The target was a putative pre-16S rRNA nuclease from Acidocella, or possibly one domain of it.

Target sequence: MPLYNLADFSAQLAPGARLLGLDPGSKRIGVALSDVNRQIASPCTTLVRAKMKQNAAEIAAIAAKEGVGGLIIGLPLDGEQKLGPRAQAARDWAHGISAATGLPVAMVDESYTTAETHERLIEAGVSRARRDEIIDKLAAQAILQKALDALRA

Starting minibinder sequence: SKLKKLGEKLKEVFESKPKWTEEEAIEVISKVAKKVGIKKEHLKKLKELAKEAFKNGESQALLEDDDFVYLFMIQVRNGNVAFSVIPVKEKQ

Backbone model:
Amino acid sequence: MPLYNLADFSAQLAPGARLLGLDPGSKRIGVALSDVNRQIASPCTTLVRAKMKQNAAEIAAIAAKEGVGGLIIGLPLDGEQKLGPRAQAARDWAHGISAATGLPVAMVDESYTTAETHERLIEAGVSRARRDEIIDKLAAQAILQKALDALRA
Amino acid sequence: SKLKKLGEKLKEVFESKPKWTEEEAIEVISKVAKKVGIKKEHLKKLKELAKEAFKNGESQALLEDDDFVYLFMIQVRNGNVAFSVIPVKEKQ
Repeated sequence: MPLYNLADFSAQLAPGARLLGLDPGSKRIGVALSDVNRQIASPCTTLVRAKMKQNAAEIAAIAAKEGVGGLIIGLPLDGEQKLGPRAQAARDWAHGISAATGLPVAMVDESYTTAETHERLIEAGVSRARRDEIIDKLAAQAILQKALDALRA
Repeated sequence: SKLKKLGEKLKEVFESKPKWTEEEAIEVISKVAKKVGIKKEHLKKLKELAKEAFKNGESQALLEDDDFVYLFMIQVRNGNVAFSVIPVKEKQ
């Protein structure tokens, strides 16, 4: 299954299907979920980065439970140098996830900030490990929200 | 961990209803607060968060019960309302 641009991606979606946002890191995968009207991205969960078979099964289970019909995956681009090693790894992972889940995938550039929330968590004495887990799902939320905003335009 | 299991049990209350009024959103947020165990004395703060979200598109705050601190997030976009409750810390 190819990776779609957002216009072609939109054509793959059943009416009322939600979208799942994914931010794959080296240790964890941030997960966010849209509403049925695809207006708002909300943080969902954080998965441990594992082998493709395990992570694809976890993502497929969430997708089945929540009525997800498509995936948005963050693409770590670098100005005009669009496909560095991190970006190519993210695209390879996106292809694998799409093939294993059977869900259409589009990628969006990562461009977001979690600084205010991170400051609140530090001030509240939240552990570094827990802060990382929370921030990862908020990053996935930002990635998904960017796609939702673009699909609406 | 206890925090991760709690987060899974509380699983985000996500309401996907076009054209929610502020009053309807406050009612839903109050129901979620009861499920989490947020004390009645904090309901005024939750109403303020909802009003802020309707004004600014989003709001967030840390609230707590006896056992946990939670991140409450409320988003409003084009008449759609969502809120998220994430347990962030177990209290000593």

All structures and binding outcomes were computed, and none was measured.

## Design 1

The binder received P18→S, I86→V and P87→L. Loop residue P18 had grazed target N37, while in strand 3, I86 lay against target P43 and the P87 backbone hydrogen-bonded to target R130. Overall, predicted binding was essentially unaffected, and the starting design was kept. V86 shifted to target I134, and L87 retained the backbone bond, which needs no particular side chain.

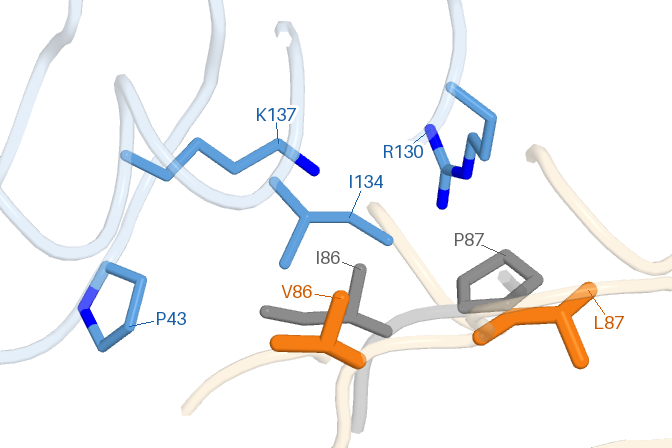
I86→V and P87→L near target P43, R130 and I134, with old side chains gray, new ones orange and target residues blue. Only one of the repeated predictions is pictured each time, with dashes for its possible hydrogen bonds; the text goes by what most predictions agree on, which may be fewer bonds.

## Design 2

E12→K and S16→F altered binder helix 1, and N78→S a loop. E12 had brushed target S42, S16 had touched target D35, and N78 had hydrogen-bonded to target Q39 and contacted R152. Against the starting design, predicted affinity stayed near baseline, and nothing was retained. K12 and F16 made no lasting contact and S78 only faint ones, suggesting that the old contacts were dispensable.

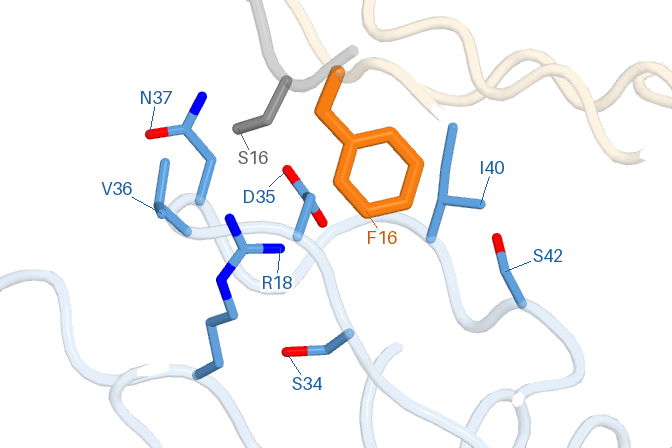
S16→F near target D35, N37 and S42.

## Design 3

K4→Q and F14→D both fell in binder helix 1, where K4 had skimmed target T46 and E133 and F14 had no stable partner. Predicted affinity seemed about the same, so the starting design remained. Neither new residue engaged the target, which probably explains why even exchanging an aromatic ring for an acid mattered little.

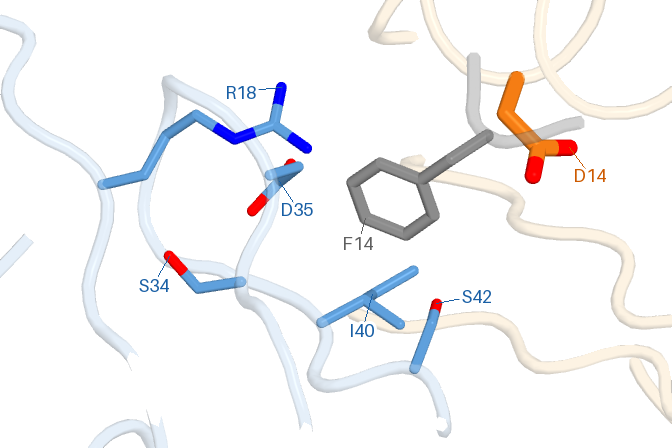
F14→D near target R18, D35 and S42.

## Design 4

N80→Y replaced a strand 3 residue that rested against target Q39 and I40. This binder was predicted to stick better than the starting design and became the best design so far. Y80 lay against target N37 and Q39, and binder E15 gained a salt bridge to target R18. The broad ring may have covered this loop more fully than asparagine.

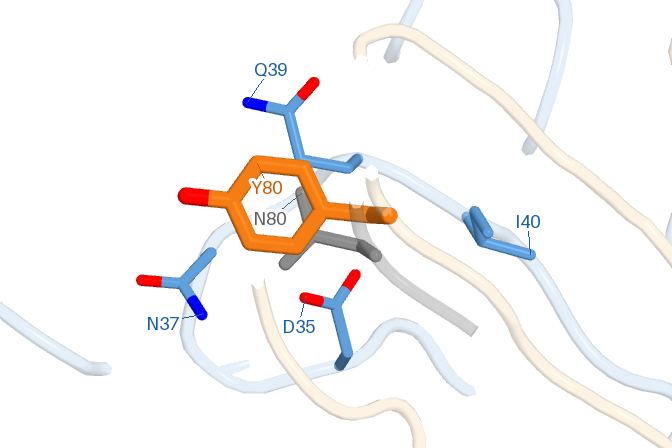
N80→Y near target N37, Q39 and I40.

## Design 5

E15→D shortened the helix 1 residue paired with target R18, and Y80→I replaced the ring beside target N37 and Q39. The net result was little change in predicted binding, and design 4 was kept. D15 lost the salt bridge, and I80 met target Q39 and I40. Apparently neither the bridge nor an aromatic ring was essential.

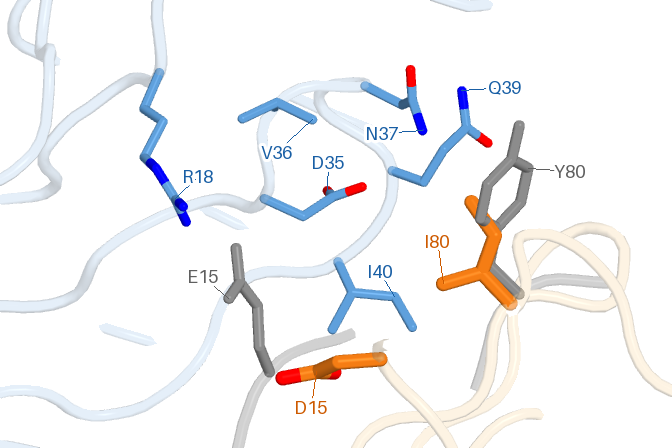
Y80→I and E15→D near target R18, Q39 and I40.

## Design 6

This design combined K11→E, P18→G and Y80→D. In helix 1, K11 had hydrogen-bonded to the backbone of target P43; P18 had no lasting contact, and Y80 touched target N37 and Q39. Relative to design 4, the replacements kept predicted affinity near baseline and were not adopted. E11 formed salt bridges with target R130 and K137, while D80 still touched Q39 but approached the like-charged target D35. Attraction and repulsion may have offset each other.

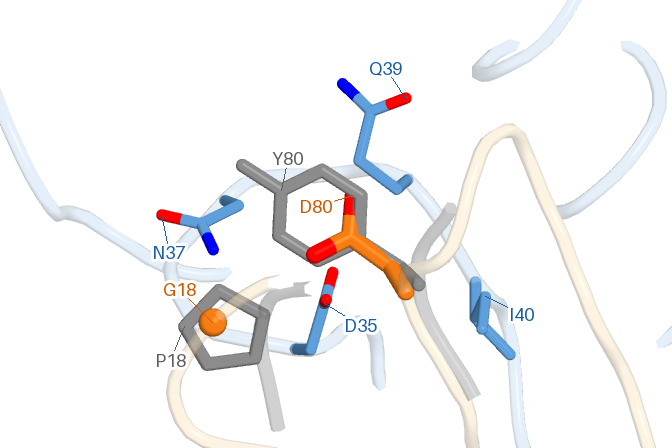
Y80→D and P18→G near target D35, N37 and Q39.

## Design 7

Y80→N and I86→Y changed strand 3 residues that contacted the target's N37–Q39 loop and P43, respectively. Predicted affinity appeared lower than that of design 4, which stayed in place. N80 returned to target Q39 and I40, and Y86 added a hydrogen bond to the P43 backbone. Undoing the earlier gain at position 80 could account for the decline, although the effect of Y86 was not isolated.

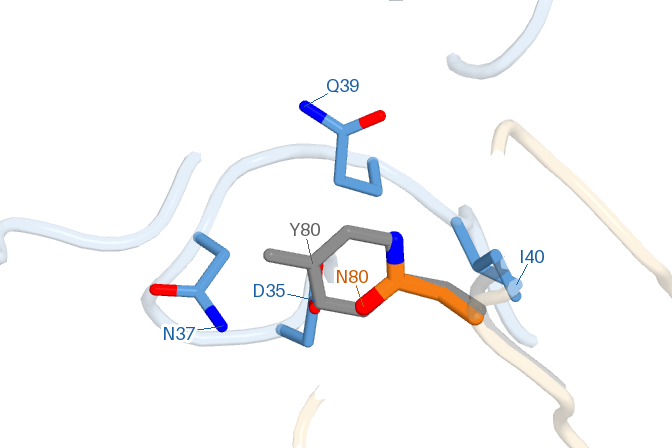
Y80→N near target N37, Q39 and I40.

## Design 8

E12→D shortened a helix 1 residue with no stable target partner. The binder was predicted to stick about as well as design 4, and the replacement was dropped. D12 also stayed clear of the target, consistent with a position outside the interface.

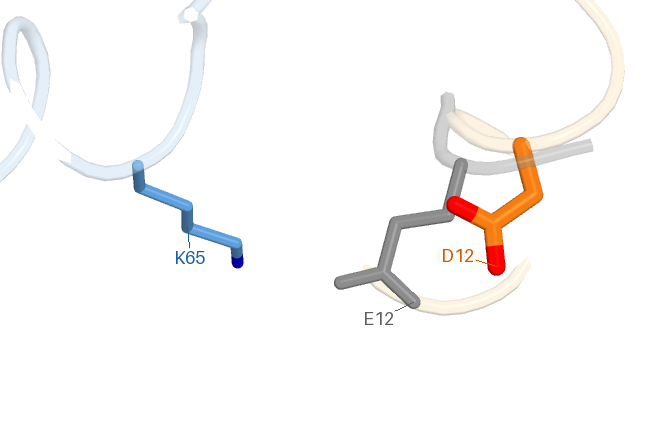
E12→D with target K65.

## Design 9

The replacements were N78→Q, Y80→K and K89→M. N78 had hydrogen-bonded to target Q39, and Y80 had touched N37 and Q39. In strand 3, K89 had bonded to the backbone of target A124 and touched G125. The outcome was poorer predicted binding, so design 4 was kept.

Q78 preserved its bond, K80 formed a salt bridge with target D35, and M89 lay along target A124 to V126 without a hydrogen bond. Losing that bond may have contributed, but no single replacement could be blamed.

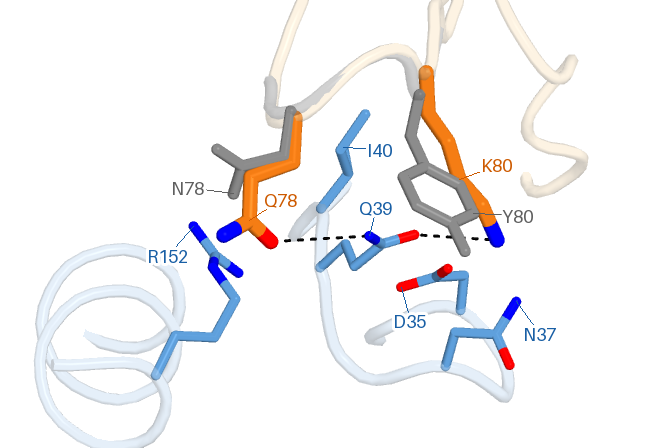
Y80→K and N78→Q near target D35, Q39 and R152.

## Design 10

E12→K reversed the charge of a helix 1 residue that lacked target contacts. With design 4 as the baseline, predicted affinity held roughly level, and K12 was not retained. It found no partner either, suggesting that charge here mattered little.

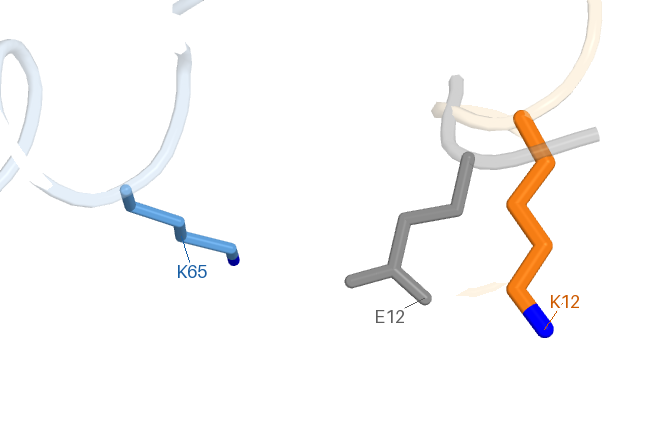
E12→K with target K65.

## Design 11

K4→H was combined with V88→W and K89→T. K4 had grazed target T45 and T46. In strand 3, V88 had sat among target L121, V126 and I134, and K89 had bonded to the A124 backbone. Predicted affinity seemed lower than that of design 4, which was kept.

H4 made no lasting contact, W88 left target L121 and reached R131, and T89 touched V126 without the hydrogen bond. Binder Q60 also lost its bonds to target T117 and R120. The bulky tryptophan may have unsettled this region, though losing K89 was also a plausible cause.

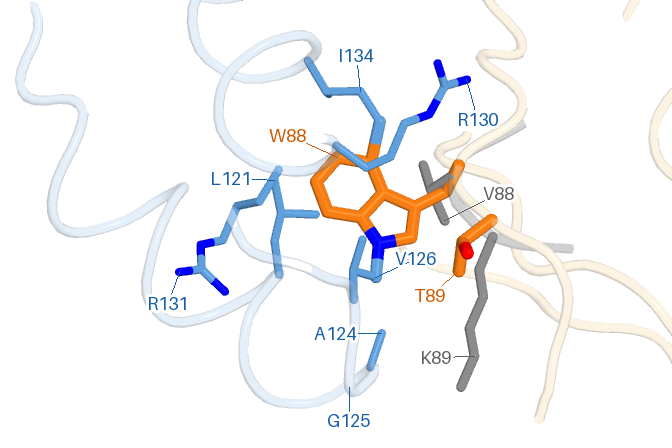
V88→W and K89→T near target L121, A124, V126 and I134.

## Design 12

Y80→L replaced the ring lying against target N37 and Q39. This binder was expected to stick about as well as design 4, which remained the best design so far. L80 touched only Q39, so reaching N37 was apparently unnecessary, and the contacts did not fully explain tyrosine's advantage over asparagine.

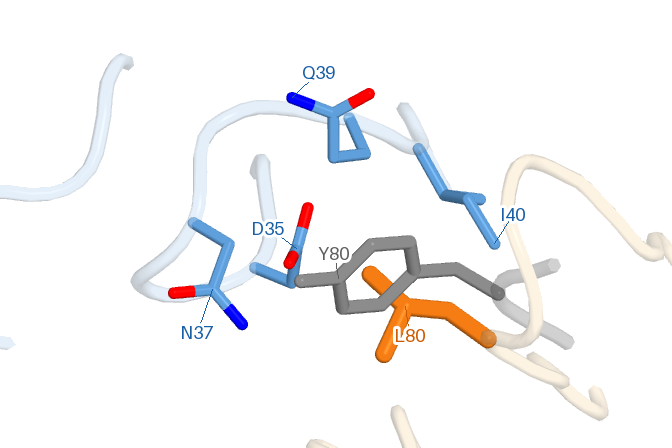
Y80→L near target N37 and Q39.

## Design 13

The binder received Q60→E, P87→E and V88→A. In strand 1, Q60 had hydrogen-bonded to target T117 and R120. P87 had bonded through its backbone to target R130, and V88 had contacted target L121, V126 and I134. Together the replacements improved predicted binding, and all were carried forward.

E60 kept the T117 bond and formed a salt bridge with R120, E87 kept the backbone bond, and A88 only brushed its neighbours. Added negative charge may have suited this arginine-rich surface, or the smaller alanine may have eased the fit.

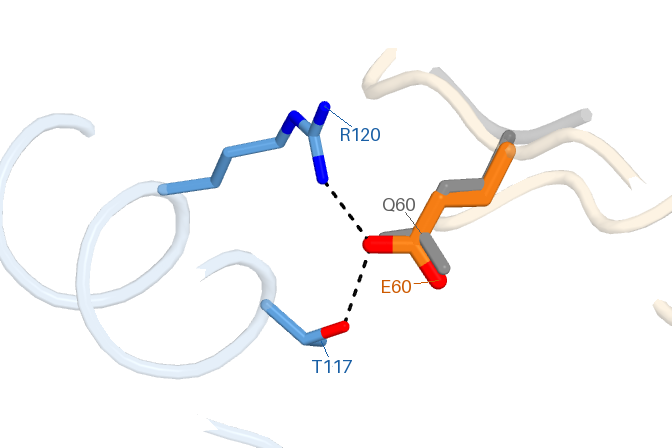
Q60→E near target T117 and R120.

## Design 14

E60→Q restored the amide in place of the acid paired with target R120, and A82→G removed a strand 3 methyl group resting on target I40. With design 13 as the baseline, the pair raised predicted affinity, giving a new best design so far.

Q60 hydrogen-bonded to target T117 and R120, G82 scarcely reached I40, and binder R77 gained contact with target R152. Glycine may have let the strand settle closer, although its effect was not isolated. The R120 salt bridge appeared dispensable.

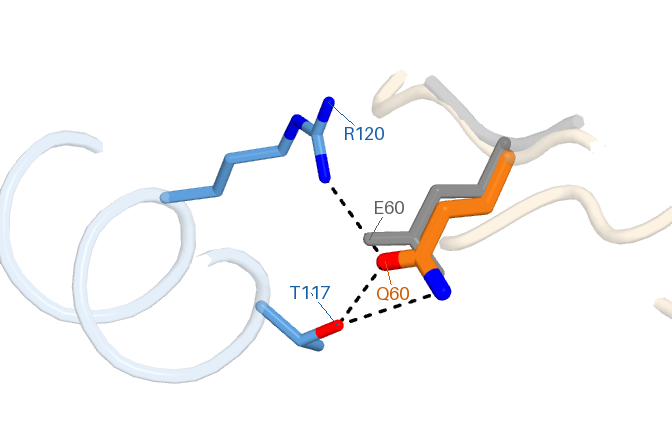
E60→Q near target T117 and R120.

## Design 15

This design carried Q60→V, V76→I and A88→V. Q60 had hydrogen-bonded to target T117 and R120, V76 in strand 2 had grazed target I40, and A88 had lightly touched the patch around target V126. Predicted affinity appeared far lower than that of design 14, which was kept.

The binder shifted on the target. V60 made only faint contacts, I76 and V88 made no lasting ones, and binder L62 and M73 left target R120 and L138. Because the valine side chain cannot hydrogen-bond, losing the anchor at position 60 was a likely cause, though the other replacements may have contributed.

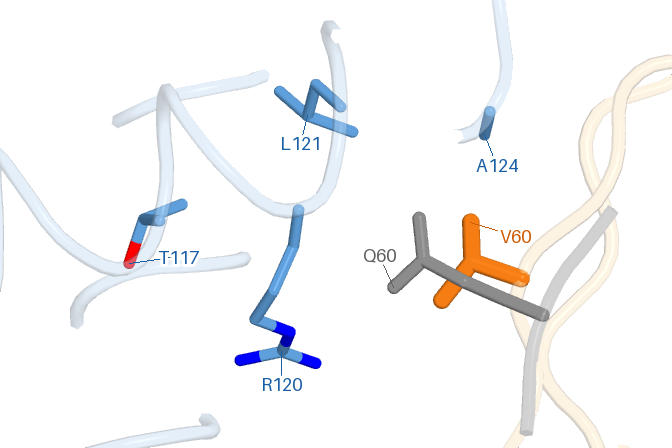
Q60→V near target T117, R120 and L121.

## Design 16

L71→W was combined with N78→H and G82→A. In strand 2, L71 had skimmed target T117, I134 and L138; N78 had bonded to target Q39, and G82 had grazed I40. The binder was predicted to stick less well than design 14 and was set aside.

W71 pressed against target T117, L121 and L138, H78 bonded to R152 instead of Q39, and A82 rested on I40. Binder Q60 lost its bond to target R120, and R77 its contact with R152. The added bulk may have displaced useful contacts.

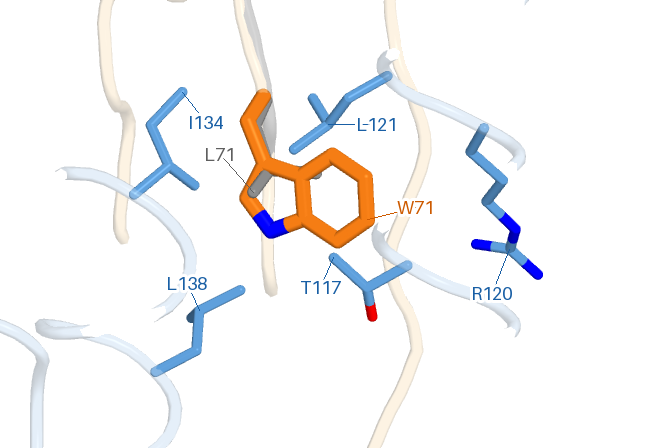
L71→W near target T117, L121 and L138.

## Design 17

Q75→N shortened a strand 2 residue lying against target I40. In sum, predicted binding was largely unaffected, and design 14 was kept. N75 still touched I40. Binder L62, L71 and M73 gained nonpolar contacts while Q60 lost its bond to target R120, changes that may have balanced out.

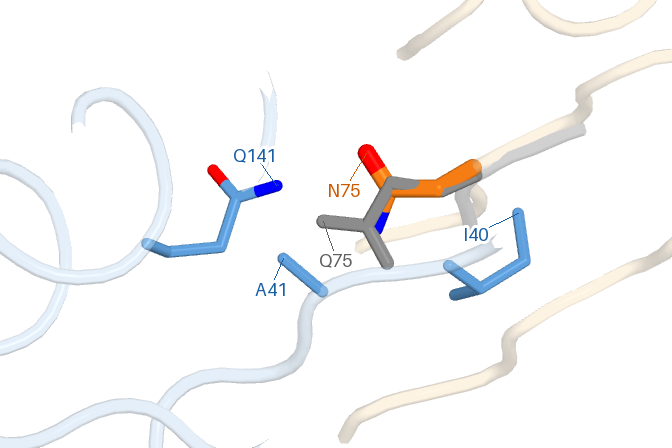
Q75→N near target I40, A41 and Q141.

## Final design and target preferences

Design 14 was the best overall, with a confidently modelled interface and far better predicted binding than the start. It carried N80→Y, A82→G, P87→E and V88→A.

Final sequence: SKLKKLGEKLKEVFESKPKWTEEEAIEVISKVAKKVGIKKEHLKKLKELAKEAFKNGESQALLEDDDFVYLFMIQVRNGYVGFSVIEAKEKQ

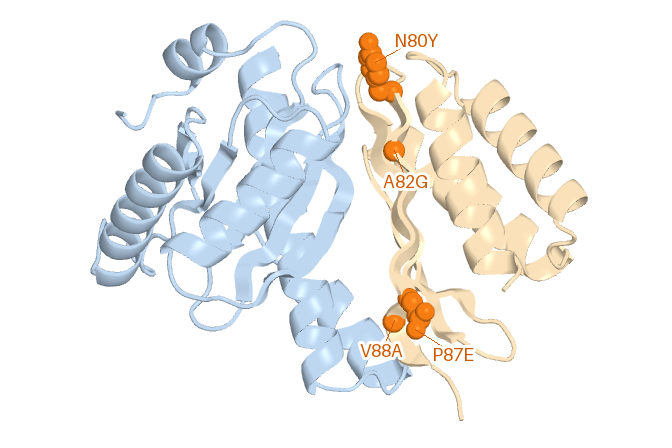
The final complex, with the target pale blue, the binder pale orange and side chains that differ from the start as orange spheres.

The predictions favored an interface carried by the binder's strands, with helix 1 largely tolerant of change. Position 60 suited a hydrogen-bonding side chain, glutamine or glutamate, facing target T117 and R120. Position 80 favored tyrosine over asparagine beside target Q39, with leucine about as good. Small residues at 82, near target I40, and at 88, near target V126, accompanied gains, but only in combination with other replacements.

Binder K89 bonded to the target A124 backbone, and both designs that replaced it fared worse. Position 87 bonded to target R130 through its backbone and accepted varied side chains. Binder L62, M73 and I86 supplied packing against target R120, L138 and P43, while binder R77 paired with target D149 and N78 with Q39.

The predictions argued against valine at 60 and large aromatic residues at 71, 86 or 88, although each was tested only alongside other replacements. A new salt bridge or hydrogen bond did not reliably improve predicted binding.